Designing a minibinder against galactitol PTS subunit IIA

The surface this binder covers is a mix of helices and loops, with exposed methionines and aliphatic side chains alongside polar and charged ones. It belongs to the PTS system galactitol-specific transporter subunit IIA from Bacillota.

Target sequence: MIKDKNQLFEHGLIFQEDFTNLDQAFEIMADKLFKLGLTKEHYLESIKEREKNYPTGIDLSVIEKDFPNVAIPHTESEYCNATKVILVKLQNEINVKNMMDSDSELKVKYLFMILNKAGEEQANILANIMDFVTNKNNINSLEKAETIEELYNVVKNN

The starting binder has 67 residues and meets the target with two helices: DKIDIRIIKILKLFVIFIEALEEFLKDYIKDGNNKINVEEVIKQIKKFLSKFFKKVIKILEKEDEDQ

In silico complex, binder last:
């Protein structure tokens, strides 16, 4: 079953945060997701290790130099209780290693954390995220949004 | 034009391909001599793909300049 665009982002899974670095982002977000019942024990350890070995930073400046970079952190389905995408808008950019070149870092402004309980539809989830973040109107609207409600309205209208 | 749809499509395909490659190779075969490191093999493949991607972008940008 293909999930439609307004099902990709749920209102309660949109966050605005100010993290010092990616490790802090993982620690705080993993705690939130666990309290929401969306992840299993050891999710934090797993997502940190996966990101270390398989970085998820995406350089969107290749599309337009003013586009913010994003990351798509995710881990194995065995640590997930749901299939959801979590949007985190970062007030200050953090360093994330480039997916295509782990020797370089990107300053990232948005995290799209992927939970995938079944392990299925991963390519479709990625395609939908990529369609979203490469759309200039979506990027402009995300950048202008100052509240969780405004962020949700960006993803809802797409 | 300011945003090149060709670059968007190529970037999207590379992201999907890299993630699929990582998932396929994570079920790696451990050998008894420790000479094969799947993470390092993936890193080298990604390095090749990154160089290829940059060349494709440069070719597309030069093509637009000639038009």
């Amino acid at each position: 079953m293909i999930k439609d665009k307004n099902q990709l982002f749920e209102h309660g899974l949109i966050f605005q945060e100010d993290f010092t670095n990616l490790d802090q982002a993982f620690e705080i977000m993993a705690d939130k997701l666990f309290k929401l019942g969306l992840t299993k024990e050891h999710y934090l350890e797993s997502i940190k290790e996966r990101e270390k070995n398989y970085p998820t930073g995406i350089d969107l400046s290749v599309i337009e130099k003013d586009f913010p970079n994003v990351a798509i952190p995710h881990t194995e389905s065995e640590y997930c209780n749901a299939t959801k995408v979590i949007l985190v808008k970062l007030q200050n950019e953090i360093n994330v290693k480039n997916m295509m070149d782990s020797d370089s870092e990107l300053k990232v402004k948005y995290l799209f954390m992927i939970l995938n309980k079944a392990g299925e539809e991963q390519a479709n989830i990625l395609a939908n995220i990529m369609d979203f973040v490469t759309n200039k109107n979506n990027i402009n609207s995300l950048e202008k949004a100052e509240t969780i409600e405004e962020l949700y309205n960006v993803v809802k209208n797409n | 034009d300011k945003i090149d749809i060709r670059i968007i499509k190529i970037l999207k395909l590379f992201v999907i391909f890299i993630e699929a490659l990582e998932e396929f190779l994570k079920d790696y075969i451990k050998d008894g001599n420790n000479k094969i490191n799947v993470e390092e093999v993936i890193k080298q493949i990604k390095k090749f793909l990154s160089k290829f991607f940059k060349k494709v972008i440069k070719i597309l940008e030069k093509e637009d300049e000639d038009q």

All structures and outcomes here come from computation, and none has been checked by experiment. Each candidate is made from, and compared with, the best design so far, which I call the reference.

1. For E22D, computed binding to the target is about the same. Binder Glu22, in the first helix, forms a salt bridge with target Arg50 and rests against target Tyr54. The shorter aspartate gives up the bridge but keeps the tyrosine, which binder Leu25 now also touches. The bridge looks dispensable, and the starting design remains the reference.

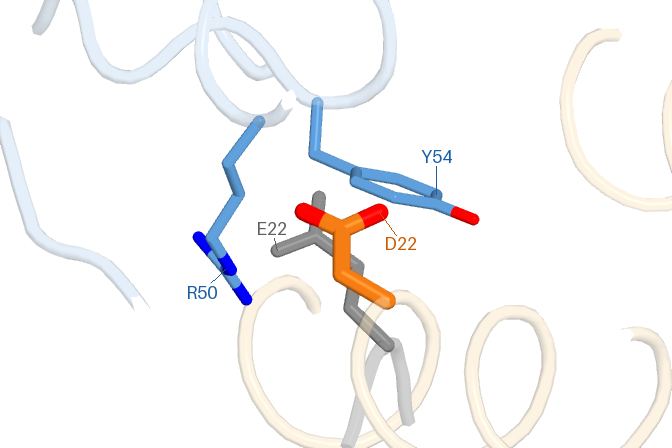
E22D beside target Arg50 and Tyr54, with the old side chain gray, the new one orange and target residues blue. Here and below, any dashes link polar atoms that lie close in one sampled model; some don't hold up in repeat predictions, and the text doesn't count them.

2. Once L49I is in the sequence, predicted affinity is essentially unchanged. Neither leucine nor isoleucine at this second-helix position makes a lasting contact with the target, which may be why the swap matters so little. It is not kept.

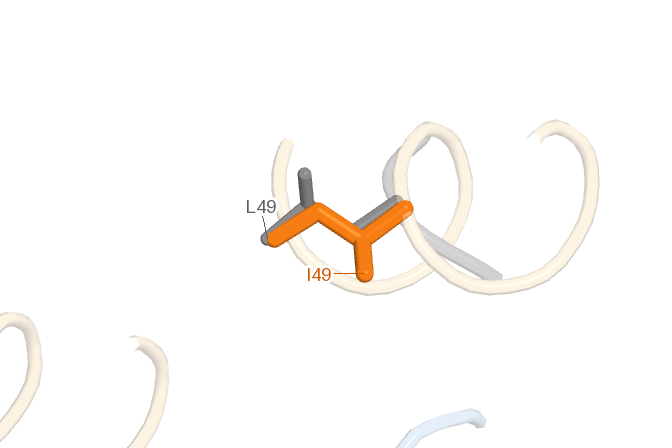
L49I, with no target residue near enough to draw.

3. The model estimates that K46E sharply diminishes binding. Binder Lys46, in the second helix, hydrogen-bonds to the backbone of target Met99. With glutamate there, the binder cannot be placed reliably. A likely reason is that lysine can donate a hydrogen bond to a backbone carbonyl, whereas a carboxylate cannot.

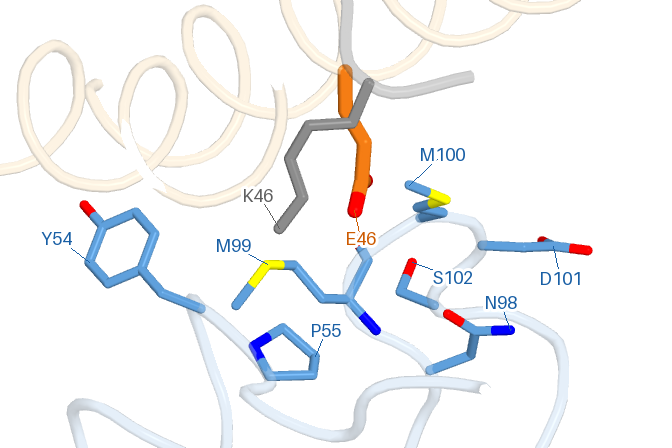
K46E with target Tyr54, Pro55 and the stretch from Asn98 to Ser102.

4. Under E19A, E22D and I36K, the modelled interface is about as strong as before. Binder Glu19 hydrogen-bonds to target His74 and lies against Gln122 and Leu126, while alanine only grazes Leu126. Binder Asp22 again loses target Arg50, and position 36 has no stable contact either way. The contacts do not explain why these losses are tolerated. The reference stays.

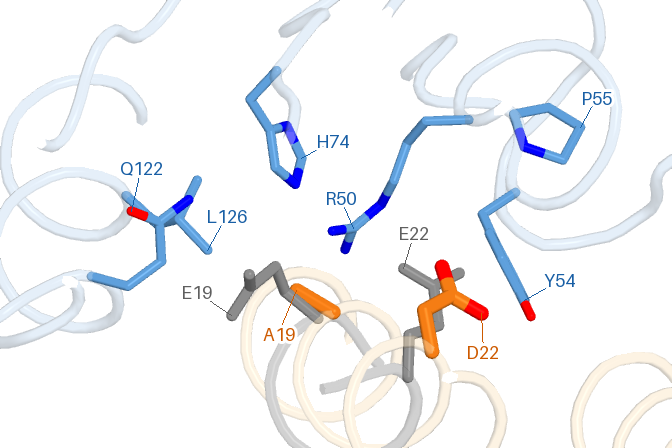
E19A and E22D near target Arg50, Tyr54, His74, Gln122 and Leu126.

5. For K12F, the predicted effect is very unfavorable for binding. Binder Lys12, in the first helix, lays its hydrocarbon stem on target Ala127 and Met130 and pairs its charge with Asp131. The mutant yields no trustworthy bound arrangement, plausibly because phenylalanine is bulkier and offers the aspartate no partner.

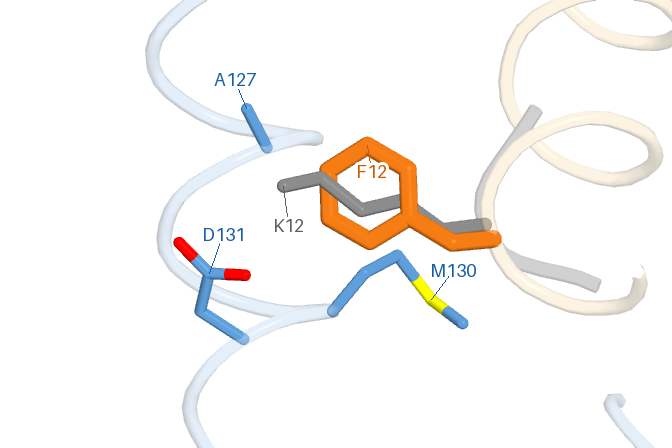
K12F with target Ala127, Met130 and Asp131.

6. The I7K change seems to help predicted binding. Binder Ile7, early in the first helix, sits against target Val62, whereas lysine only brushes Val62 and Ile63. Binder Ile3 also loses target Glu64. These contacts do not account for the gain, though lysine may suit a partly exposed position. This candidate becomes the reference.

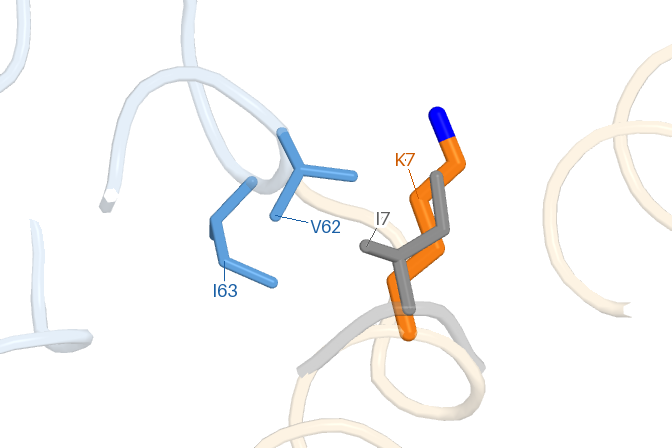
I7K next to target Val62 and Ile63.

7. For E22G, computed binding is much weaker. Glycine loses the salt bridge to target Arg50 and nearly all contact with Tyr54. Aspartate lost the same bridge harmlessly, so the likelier causes are the missing packing against the tyrosine or a more flexible helix at this spot.

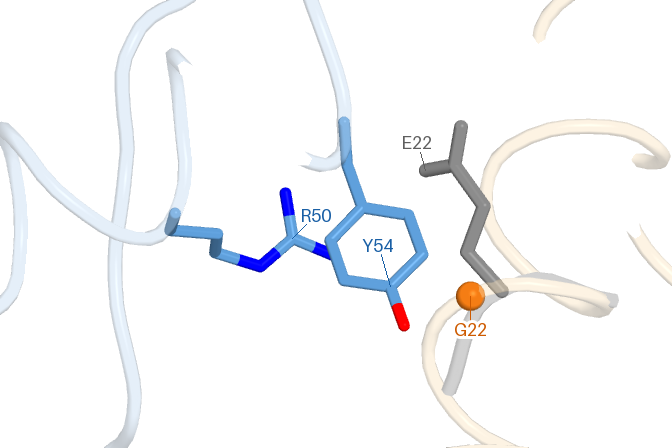
E22G with target Arg50 and Tyr54.

8. Once E23K is in place, affinity is expected to be lower. Binder Glu23, in the first helix, pairs with target Arg50, although it also lies near the like-charged Glu76. Lysine forms no bridge with that glutamate and merely skims target Gly119. An acid facing the arginine appears to be the better fit.

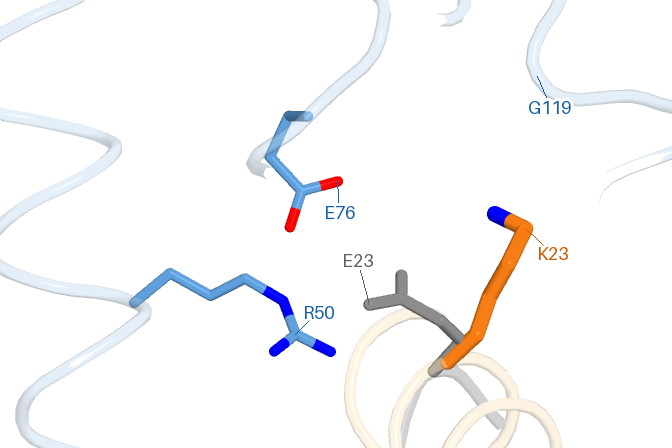
E23K with target Arg50, Glu76 and Gly119.

9. The model estimates that E19N, E23Y and I42D together greatly diminish binding. Binder Asn19 keeps the hydrogen bond to target His74 but loses Gln122. Binder Tyr23 touches that glutamine and gives up the bridge to target Arg50, while binder Asp42 puts a charge where isoleucine met target Tyr54. The lost bridge echoes the previous candidate, but no mutation can be blamed alone.

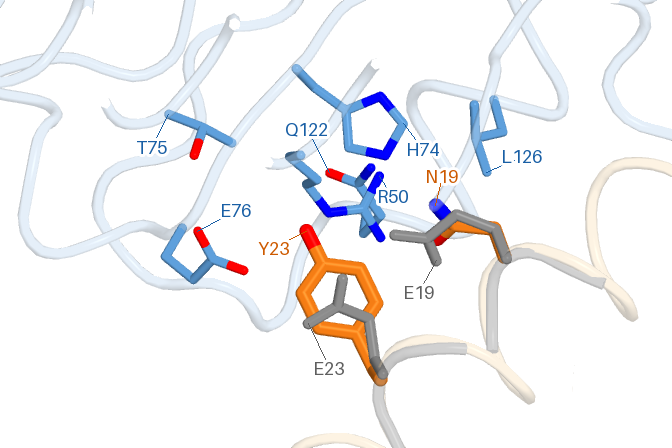
E19N and E23Y among target Arg50, His74, Glu76, Gln122 and Leu126.

10. Under L11F, E39Q and K46Y, the predicted interface becomes far weaker, with no dependable placement of the binder. In the reference, binder Leu11 nestles among target Ile58, Ile63 and Met130, and binder Glu39 meets target Asn53 and Tyr54. Crowding by phenylalanine could contribute, as could losing the bond from binder Lys46 to the target backbone.

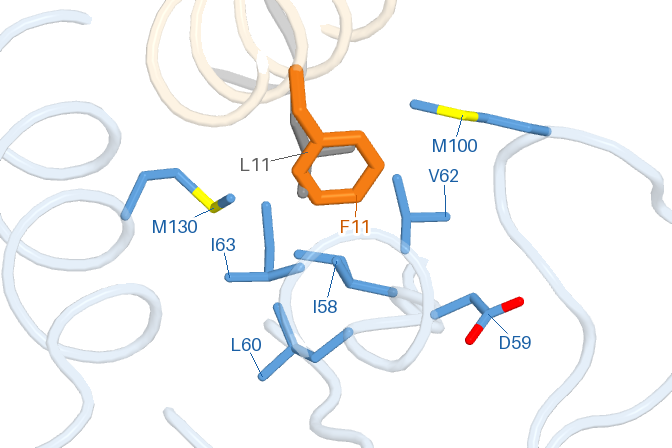
L11F amid target Ile58, Val62, Ile63, Met100 and Met130.

11. The L25G change seems to help in the model. Neither residue at this first-helix position holds a steady contact with the target. Elsewhere, binder Glu39 loosens from target Asn53 and Tyr54, and binder Lys43 loses its bridge to target Asp103, so the contacts leave the gain unexplained. The new reference carries I7K and L25G.

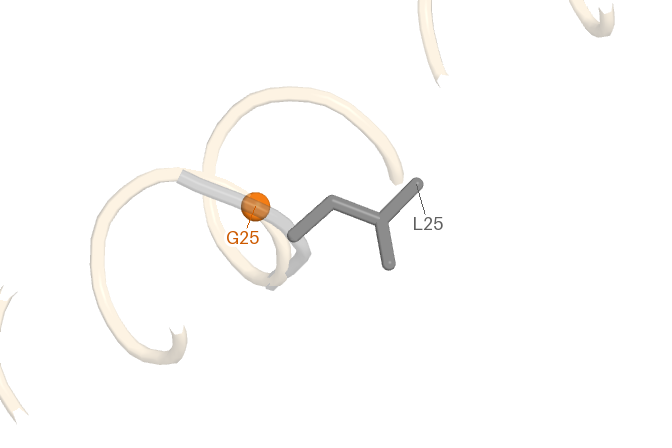
L25G, with no target residue within drawing distance.

12. For L11F, E19H and K26D, computed binding is much weaker. Binder Phe11 adds contacts with target Val62 and Met100, and binder His19 adds a hydrogen bond to target Gln122. Binder Asp26 switches its salt bridge from target Glu76 to Arg50, but leaves Tyr54 and sits near the now like-charged Glu76. Binder Lys12, Val15 and Ile16 each lose a packing partner, so the new contacts may come at the expense of how the first helix sits.

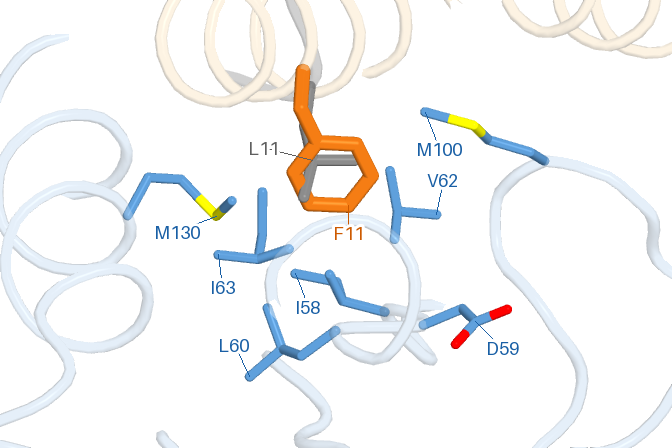
L11F with target Ile58, Val62, Ile63, Met100 and Met130.

13. Once K26I, E39L and S50Y are in the sequence, predicted affinity is higher. Binder Ile26 lies against target Arg50 and Tyr54, shedding both the lysine's repulsion with Arg50 and its bridge to Glu76. Binder Leu39 settles onto target Asn53 and Tyr54, which glutamate hardly reached. Binder Tyr50 loses serine's hydrogen bond to the backbone of target Met100 but covers Met100 and Asp101. Better nonpolar coverage is a plausible explanation, though the contributions cannot be separated. All three join the reference.

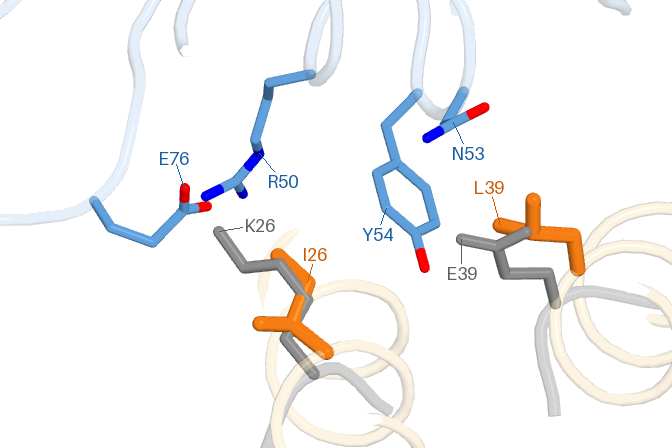
K26I and E39L with target Arg50, Asn53, Tyr54 and Glu76.

14. The model estimates that I16L leaves binding about where it was. This first-helix side chain moves from target Ala127 to Ala123 and Leu126, apparently an even trade of hydrophobic contacts along one target helix. The reference keeps isoleucine.

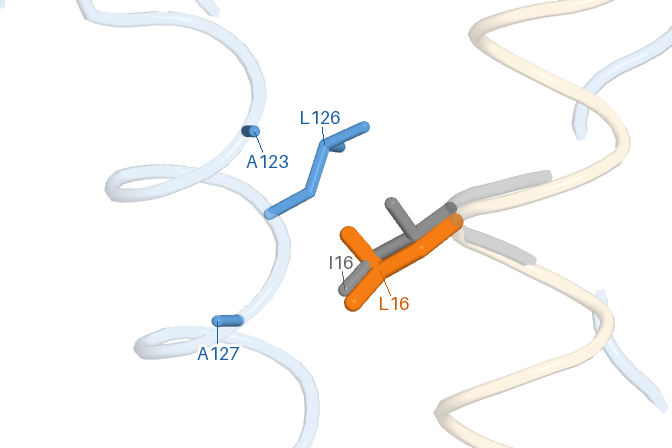
I16L beside target Ala123, Leu126 and Ala127.

15. Under I8A, the modelled interface becomes neither clearly stronger nor weaker. Binder Ile8 touches target Ile63 and Thr134, and alanine retains only Thr134. Binder Lys7 gains packing and a backbone hydrogen bond at target Val62, which may compensate, while binder Ile3 leaves target Phe67 and Lys136. The mutation is not carried forward.

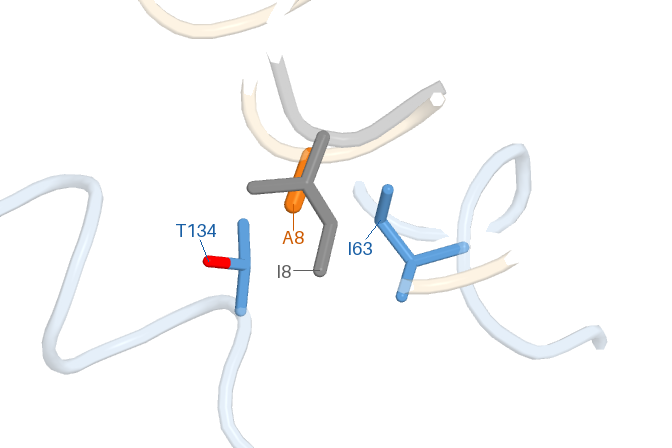
I8A with target Ile63 and Thr134.

16. For L11R, E19N and G25L, the predicted effect is strongly unfavorable. Binder Arg11 hydrogen-bonds to the backbone of target Asp59 and still touches Ile63, but loses Ile58 and Met130. Binder Asn19 loses target Gln122 and the Arg50 bridge that glutamate makes in this reference, and G25L undoes an earlier gain. A charge in a hydrophobic site is probably costly, but any of the three could contribute.

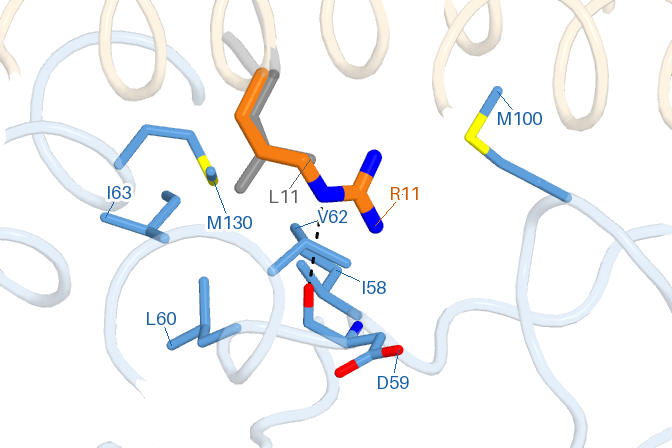
L11R among target Ile58, Asp59, Ile63 and Met130.

17. The E19D change seems to do next to nothing to predicted binding. Aspartate no longer reaches target Gln122 but preserves the bridge to Arg50, the hydrogen bond to His74 and the contact with Leu126. Side-chain length appears to matter little here, and the reference stands.

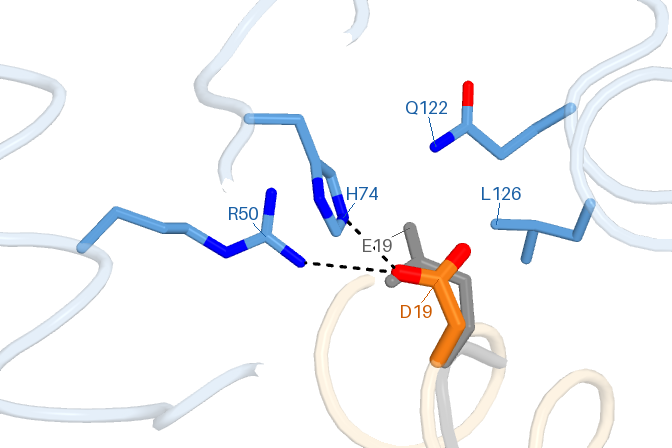
E19D with target Arg50, His74, Gln122 and Leu126.

The best design is candidate 13, which carries I7K, L25G, K26I, E39L and S50Y. Its complex is modelled with confidence, and it is predicted to bind far better than the starting design.

Final sequence: DKIDIRKIKILKLFVIFIEALEEFGIDYIKDGNNKINVLEVIKQIKKFLYKFFKKVIKILEKEDEDQ

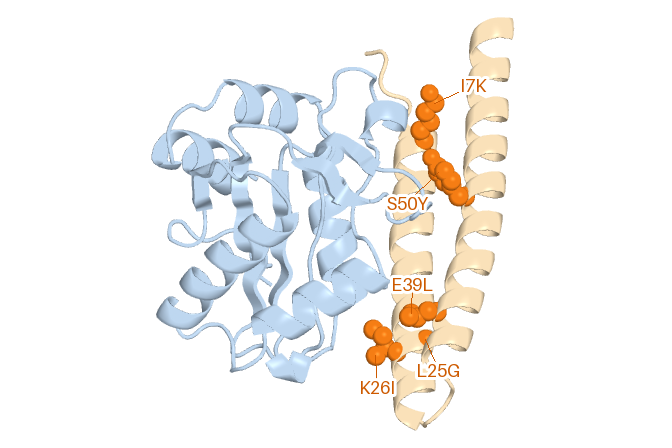
The whole final complex, with the target pale blue, the binder pale orange and side chains that differ from the start as orange spheres.

So what does this target want? The predictions favor a hydrophobic center, with binder Leu11, Phe14, Val15, Ile18 and Phe53 covering target Ile58, Val62, Ile63, Met99, Met100 and Met130. Of those binder positions only 11 is varied, and leucine is the safer choice, although phenylalanine and arginine appear only alongside other mutations. Around that center, the predictions favor binder Lys12 facing target Asp131, binder Lys46 reaching the backbone of target Met99, and binder Glu23 facing target Arg50.

They also favor binder Ile26, Leu39 and Tyr50 as a set, the first two against target Tyr54 and the last over target Met100. Binder Lys7 and Gly25 are preferred for less clear reasons. Binder position 22 appears to need a side chain that reaches target Tyr54, while positions 8, 16, 19 and 49 allow some latitude. On this modelled evidence, avoid reversing the binder's charge at 23 or 46, putting phenylalanine at 12 or glycine at 22, and assuming that extra contacts alone make a better design.